# Designing a minibinder against a MerR-type helix-turn-helix protein

A tyrosine sits amid the helical surface studied here, with a histidine, an arginine and a lysine nearby. The target is an HTH merR-type domain-containing protein, and the binder is an 80-residue helical miniprotein. All structures and binding effects described here were computed, and none was measured.

Target sequence: MSKTVSKPSAAGPLTIGQVAELTGVSTHTLRYYEQAGLLRAISRTAAGHRLYAPADLDWLAFVMRLKATGMPIAQMQQFAALRAQGEPTFGARRRLLVAHRDAVRAHIAELQASLDAIGDKIAYYEAQEREAERRANPSHALSEQDGHHGTTR

Starting binder: NINQEVLDIVEELPDFLIEVLDRGEPYPVQIRVAIEILEILFEMLRRFDLNEETRRNTKIMIDYTEDNLEEVIEEERRSQ

A model of the two together, with the target as the first chain:
Amino acid sequence: MSKTVSKPSAAGPLTIGQVAELTGVSTHTLRYYEQAGLLRAISRTAAGHRLYAPADLDWLAFVMRLKATGMPIAQMQQFAALRAQGEPTFGARRRLLVAHRDAVRAHIAELQASLDAIGDKIAYYEAQEREAERRANPSHALSEQDGHHGTTR
Amino acid sequence: NINQEVLDIVEELPDFLIEVLDRGEPYPVQIRVAIEILEILFEMLRRFDLNEETRRNTKIMIDYTEDNLEEVIEEERRSQ
Repeated sequence: MSKTVSKPSAAGPLTIGQVAELTGVSTHTLRYYEQAGLLRAISRTAAGHRLYAPADLDWLAFVMRLKATGMPIAQMQQFAALRAQGEPTFGARRRLLVAHRDAVRAHIAELQASLDAIGDKIAYYEAQEREAERRANPSHALSEQDGHHGTTR
Repeated sequence: NINQEVLDIVEELPDFLIEVLDRGEPYPVQIRVAIEILEILFEMLRRFDLNEETRRNTKIMIDYTEDNLEEVIEEERRSQ
């Protein structure tokens, strides 16, 4: 969890190792994201090490949310390319995110329906356990004419 | 749709390779995994007429995997 990242400061650029430490994202993931165009270094050290802006920490967190919610790599690349163009693309970026939000909402609804079905099954088995217990207790046998155990959907 | 099927594979391979690298599996295991990934990726490029987007992302993953393979081989050499 990298939500405790401090606000950008005058401390200046960050190395890939520092980004990894601050965000909890492995350097292997960061290198892939750079090759895929989702993250871009602002400069290099004299030794050739890539440097990133402190604002890239917030951007990376957002990219990770897009990935975690199932946005395809091509759409993430499209979003990143639009972002690099600045204010003229605010509308296109918003529309991309609206479409993604709607897809995620649909997936959540599917999961909720599945969860509800699971809950129904749990309740069924709980009832079956109570019926089995009642049949095993002969002192209550006079009231046991329950046929519910045979109905499963 | 072959392009979507290839893209799905290409998107899953980085997570798999990265997990192997991050866990610090023995170098021979890391090397074998990287080689197998490259074989899959080159096979997909050779066998299918992929659109530009799919081809580009396949090549990105190839380049990434080759870079890691080269680095792991060098690390193994230095560790001996």

At the start, binder helices 1 and 3 both touched that tyrosine, the target's Y32. Each mutant was made from the running best, initially the starting binder, and compared with it. Mutations always refer to binder residues.

## 1. Position 14

P14->W was predicted to weaken binding greatly. The proline, in helix 1, had rested against the target's Y32, whereas the tryptophan mutant had no reliable placement on the target. The large indole probably needed more room than this spot offered.

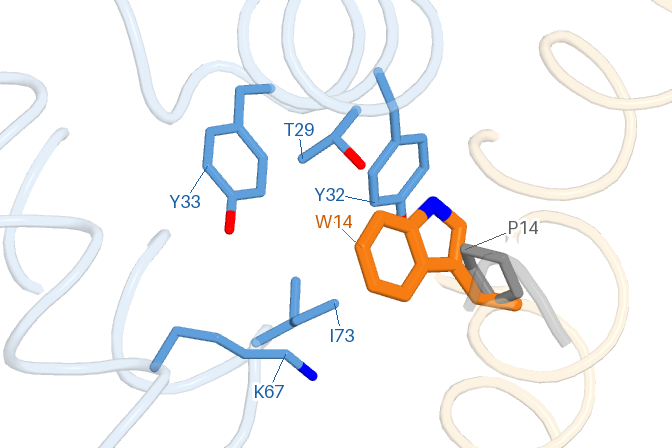
P14->W near target T29, Y32, Y33, K67 and I73, with the old side chain gray, the new one orange and target residues blue. Dashes in these pictures mark polar contacts in a single prediction; a bond that most other predictions lack is treated as absent in the text.

## 2. Positions 22, 56 and 57

D22->S, R56->M and N57->F together made a far poorer predicted binder. D22 in helix 1 had hydrogen-bonded to target S26 and H28. In helix 3, N57 had hydrogen-bonded to target Q77, while R56 had no lasting contact. No dependable complex emerged. Serine has less reach and phenylalanine lacks a polar group, but their effects could not be separated.

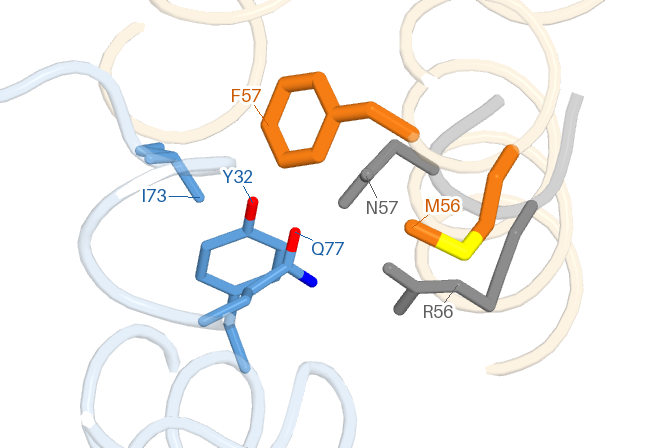
N57->F and R56->M beside target Y32, I73 and Q77.

## 3. Position 71

E71->M in helix 3 was predicted to weaken binding. The glutamate had formed a salt bridge with target R31, which the uncharged methionine only grazed. Binder N68 gained a hydrogen bond to R31, but binder I60 lost its packing on target Q35, so the cost may have arisen beyond the mutated position.

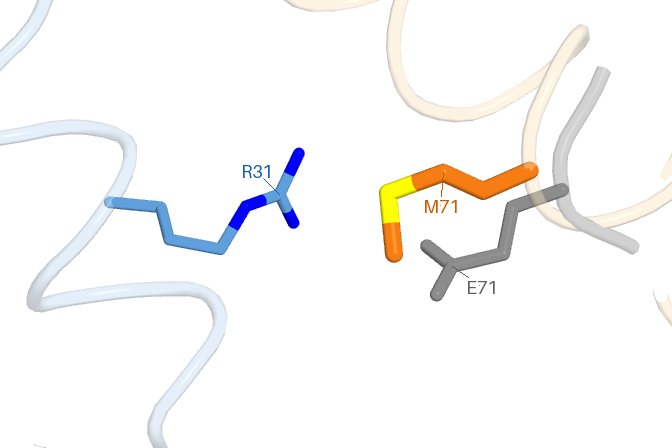
E71->M beside target R31.

## 4. Position 57

N57->D gave a much poorer predicted binder. The hydrogen bond to target Q77 gave way to an uncertain binding arrangement. Aspartate resembles asparagine in shape but is charged and cannot donate a side-chain hydrogen bond, suggesting that a neutral amide suited this spot.

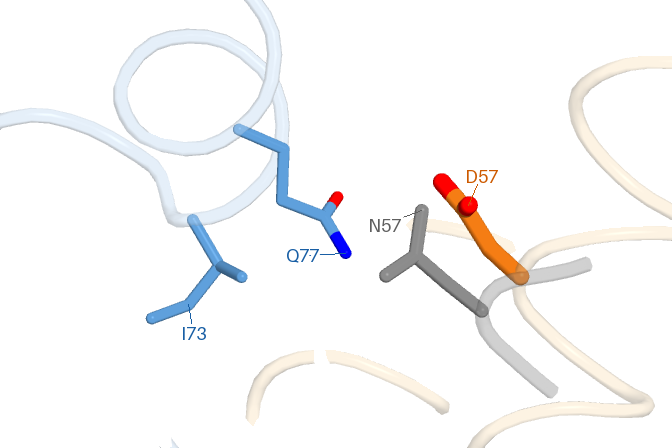
N57->D near target I73 and Q77.

## 5. Positions 21, 53 and 68

Combining L21->M, E53->R and N68->D was predicted to weaken binding sharply. L21 in helix 1 had packed on target H28. In helix 3, E53 had packed on target A74, and N68 had brushed H28 and R31. The mutant could not be placed with confidence, and no single mutation could be blamed.

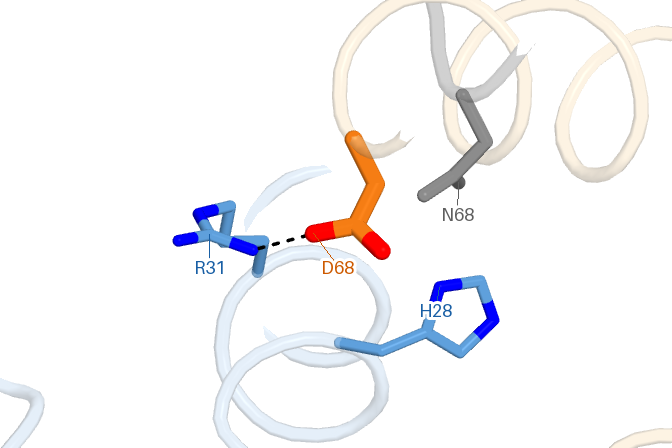
N68->D beside target H28 and R31.

## 6. Position 14

P14->A was predicted to strengthen binding and became the running best. Alanine kept the packing on target Y32. Binder I18 gained contact with Y32 while leaving target T29, and binder E11 stopped packing on target P72. Alanine is compact and favors helices, so it may have let helix 1 settle more comfortably against the ring, where tryptophan presumably had not fitted.

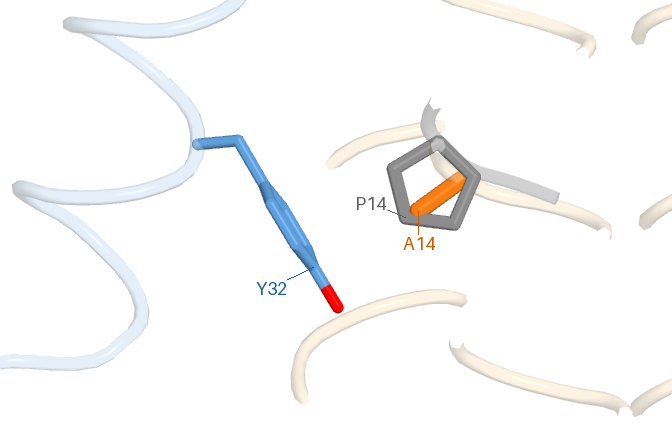
P14->A beside target Y32.

## 7. Positions 11, 28 and 53

E11->D, P28->S and E53->V together produced a better predicted binder, which became the running best. In helix 1, E11 had by then been packing on target I73 and forming a salt bridge with target K67. The shorter aspartate kept the packing and traded the bridge for a hydrogen bond to the I73 backbone.

V53 only skimmed target A74, while binder L7 gained packing there. Binder position 28, in helix 2, had no lasting target contact before or after. A snugger fit around I73 and A74 was plausible, but the credit belonged to the set.

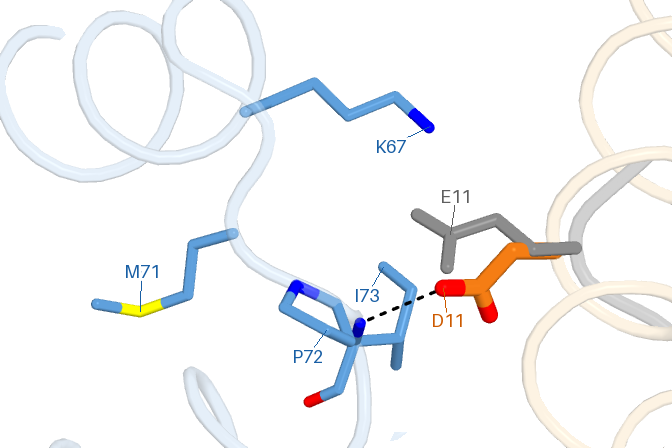
E11->D near target K67, M71, P72 and I73.

## 8. Position 67

D67->E in helix 3 left predicted binding about the same, and the running best stood. The aspartate had lightly touched target Q35, and the longer glutamate reached target R31 to form a salt bridge. That arginine already paired with binder E71, so another acid may have had little to add.

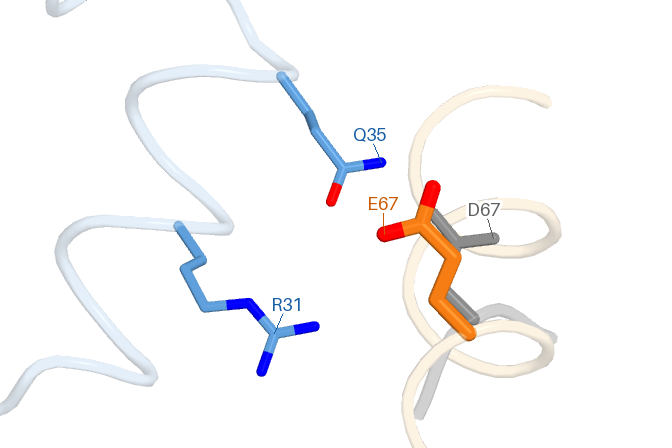
D67->E beside target R31 and Q35.

## 9. Positions 11, 60 and 71

D11->N, I60->T and E71->K made a far poorer predicted binder. N11 still packed on target I73 but lost the backbone hydrogen bond. T60, in helix 3, kept isoleucine's contacts with target Q35 and A36. K71 put a positive charge beside target R31 in place of a salt bridge.

Binder D15 also lost its bridge to target K67, and binder D22 its hydrogen bond to target H28. Repulsion and lost polar contacts could both have contributed.

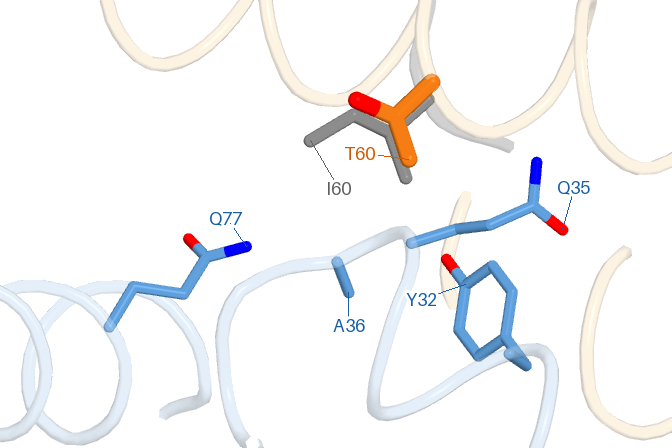
I60->T near target Y32, Q35, A36 and Q77.

## 10. Position 71

With E71->S, predicted binding was essentially unchanged, and the running best was kept. Serine gave up the salt bridge to target R31 and made no lasting contact of its own. The bridge therefore seemed dispensable in this design. Methionine's earlier cost may have reflected its greasy bulk or the different sequence it was placed in.

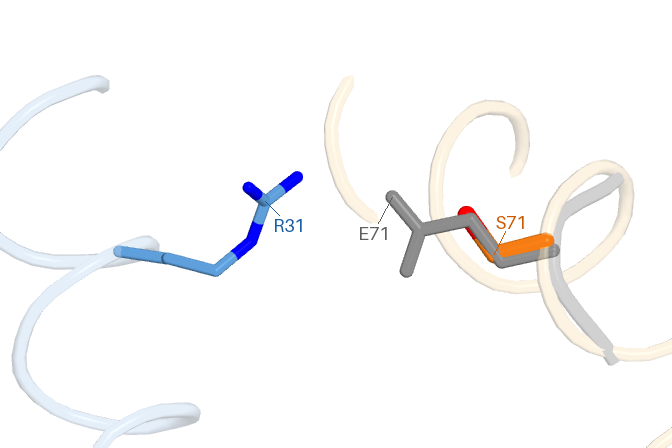
E71->S beside target R31.

## 11. Position 64

Y64->W in helix 3 was predicted to weaken binding greatly. The tyrosine had hydrogen-bonded to the backbone of target H28 and packed on R31, Y32 and Q35. Tryptophan kept that bond and the Y32 and Q35 packing, but leaned on H28 instead of R31.

Binder I18 regained target T29, while binder L7 left target A74 and binder D22 lost its bond to H28. The larger ring may have nudged helix 1 out of position.

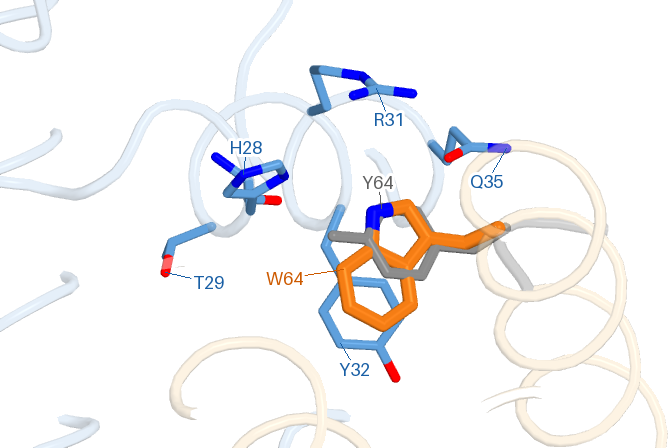
Y64->W among target H28, T29, R31, Y32 and Q35.

## 12. Positions 57, 64 and 71

N57->W, Y64->W and E71->K gave a much poorer predicted binder. The original helix 3 residues had engaged target Q77, the H28 to Q35 stretch and R31, respectively, but the mutant had no trustworthy pose. Y64->W had been costly alone, so the other mutations' share was unknown.

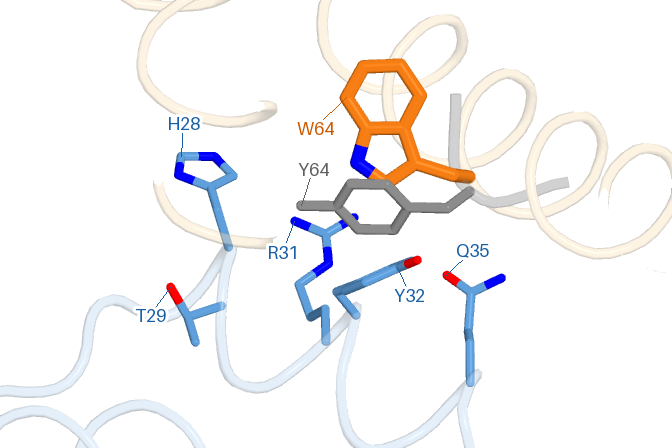
Y64->W, laid onto the earlier design's pose, among target H28, T29, R31, Y32 and Q35.

## 13. Position 11

D11->S was predicted to weaken binding. Aspartate had packed on target I73 and hydrogen-bonded to its backbone, whereas serine made only glancing contact. Binder L7 also lost target A74. Serine was probably too short to hold this end of helix 1 as aspartate or glutamate had.

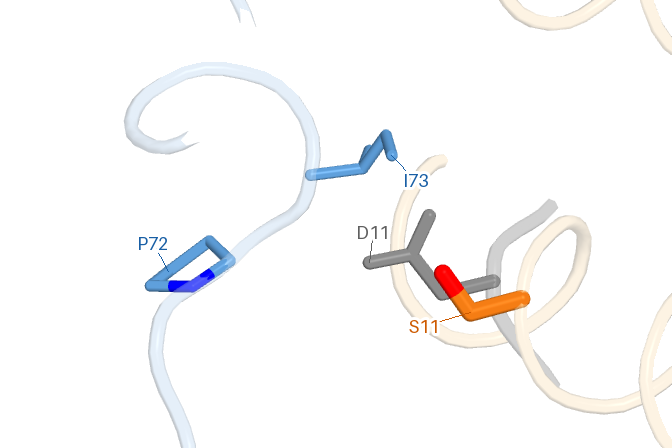
D11->S beside target P72 and I73.

## 14. Positions 22, 60 and 64

Together, D22->S, I60->Y and Y64->I were predicted to weaken binding severely. They replaced the acid bonded to target S26 and H28, added bulk against target Q35 and A36, and removed the ring whose hydroxyl could reach the H28 backbone. No reliable complex resulted, and any of these changes could have been responsible.

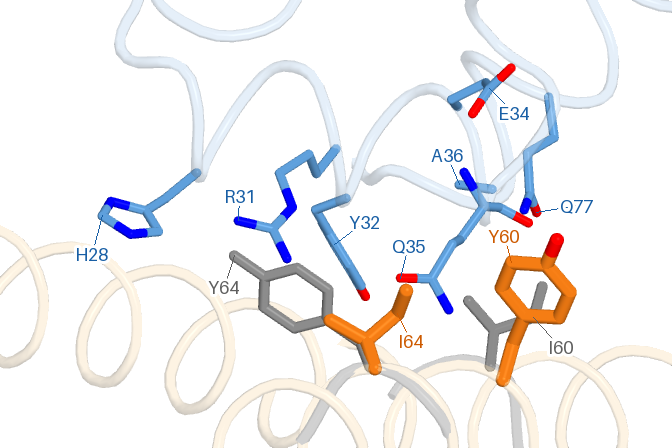
Y64->I and I60->Y, laid onto the earlier design's pose, near target H28, R31, Y32, E34, Q35, A36 and Q77.

## 15. Position 22

D22->N yielded a poorer predicted binder. Asparagine kept the hydrogen bond to target S26 but lost the one to H28, while binder I18 picked up target T29. Since the side chains are similar in size, the carboxylate was probably the better partner for histidine.

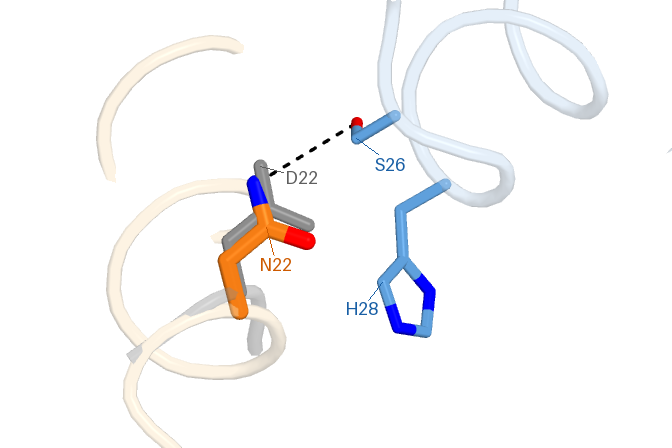
D22->N beside target S26 and H28.

## 16. Positions 21, 53 and 60

L21->E, V53->L and I60->E were predicted to weaken binding greatly. L21 had packed on target H28 and I60 on Q35 and A36, while V53 had scarcely reached A74. The mutant's placement was uncertain. Putting charges at nonpolar packing positions was a likely cause, though no mutation was isolated.

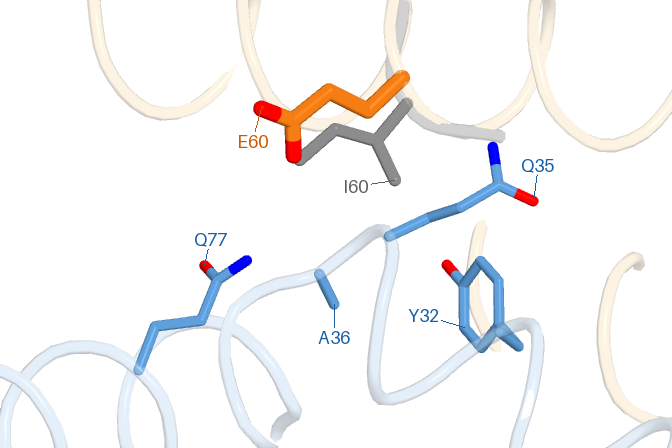
I60->E, laid onto the earlier design's pose, near target Y32, Q35, A36 and Q77.

## 17. Positions 15, 43 and 61

D15->A, E43->G and M61->L made a poorer predicted binder. Alanine in helix 1 lost the salt bridge to target K67. Binder D11 took it over but left target I73, and binder L7 left A74. L61 in helix 3 packed on target Y32 as methionine had, and position 43 in helix 2 remained without lasting target contact.

D15 may have freed D11 to engage I73, although the glycine could also have loosened helix 2.

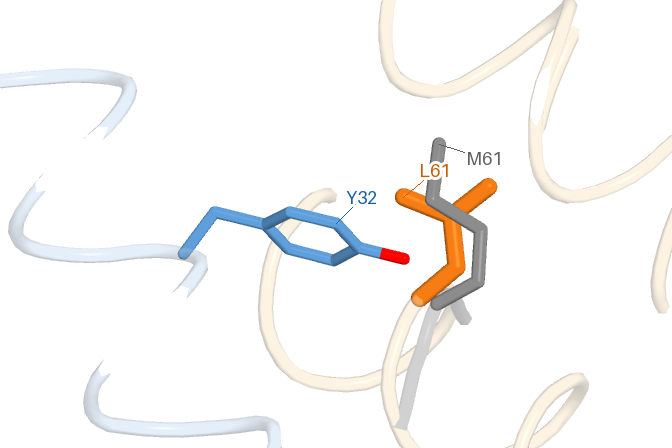
M61->L beside target Y32.

## The final design

The overall best was mutant 7, carrying P14->A, E11->D, P28->S and E53->V. It was a far better predicted binder than the start, with a confidently modelled interface.

Final binder: NINQEVLDIVDELADFLIEVLDRGEPYSVQIRVAIEILEILFEMLRRFDLNEVTRRNTKIMIDYTEDNLEEVIEEERRSQ

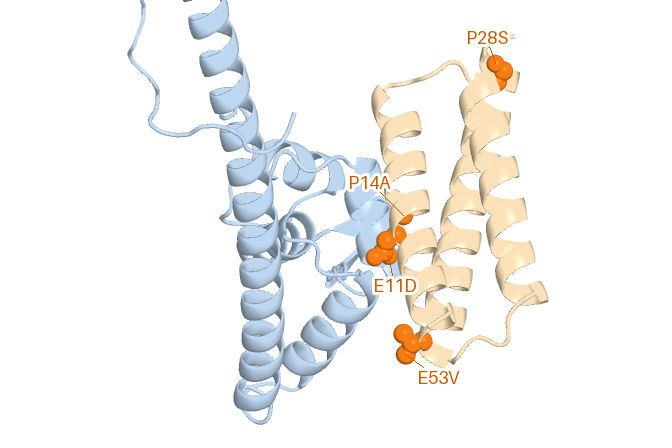
The whole final complex, with the target pale blue, the binder pale orange and side chains that differ from the start as orange spheres.

## What this target wants

The predictions favored close packing around target Y32, supplied by the binder's small A14, nonpolar I18 and M61, and Y64, which also hydrogen-bonded to the target's H28 backbone. Binder L7, L21 and I60 extended the packing to target A74, H28 and Q35/A36, respectively, though none was tested alone.

Around this core, the predictions favored aspartate at binder position 11 for the target's I73 backbone, aspartate at 22 for S26 and H28, and asparagine at 57 for Q77. An acid at 15 facing target K67 looked useful, on evidence from combined mutations. Salt bridges to target R31 mattered less, since neither adding one nor removing one with serine changed predicted binding appreciably.

The predictions argued against tryptophan at binder positions 14 and 64, aspartate at 57, serine at 11, asparagine at 22 and methionine at 71. Lysine at 71 and acids at 21 and 60 were also suspect, but appeared only alongside other mutations.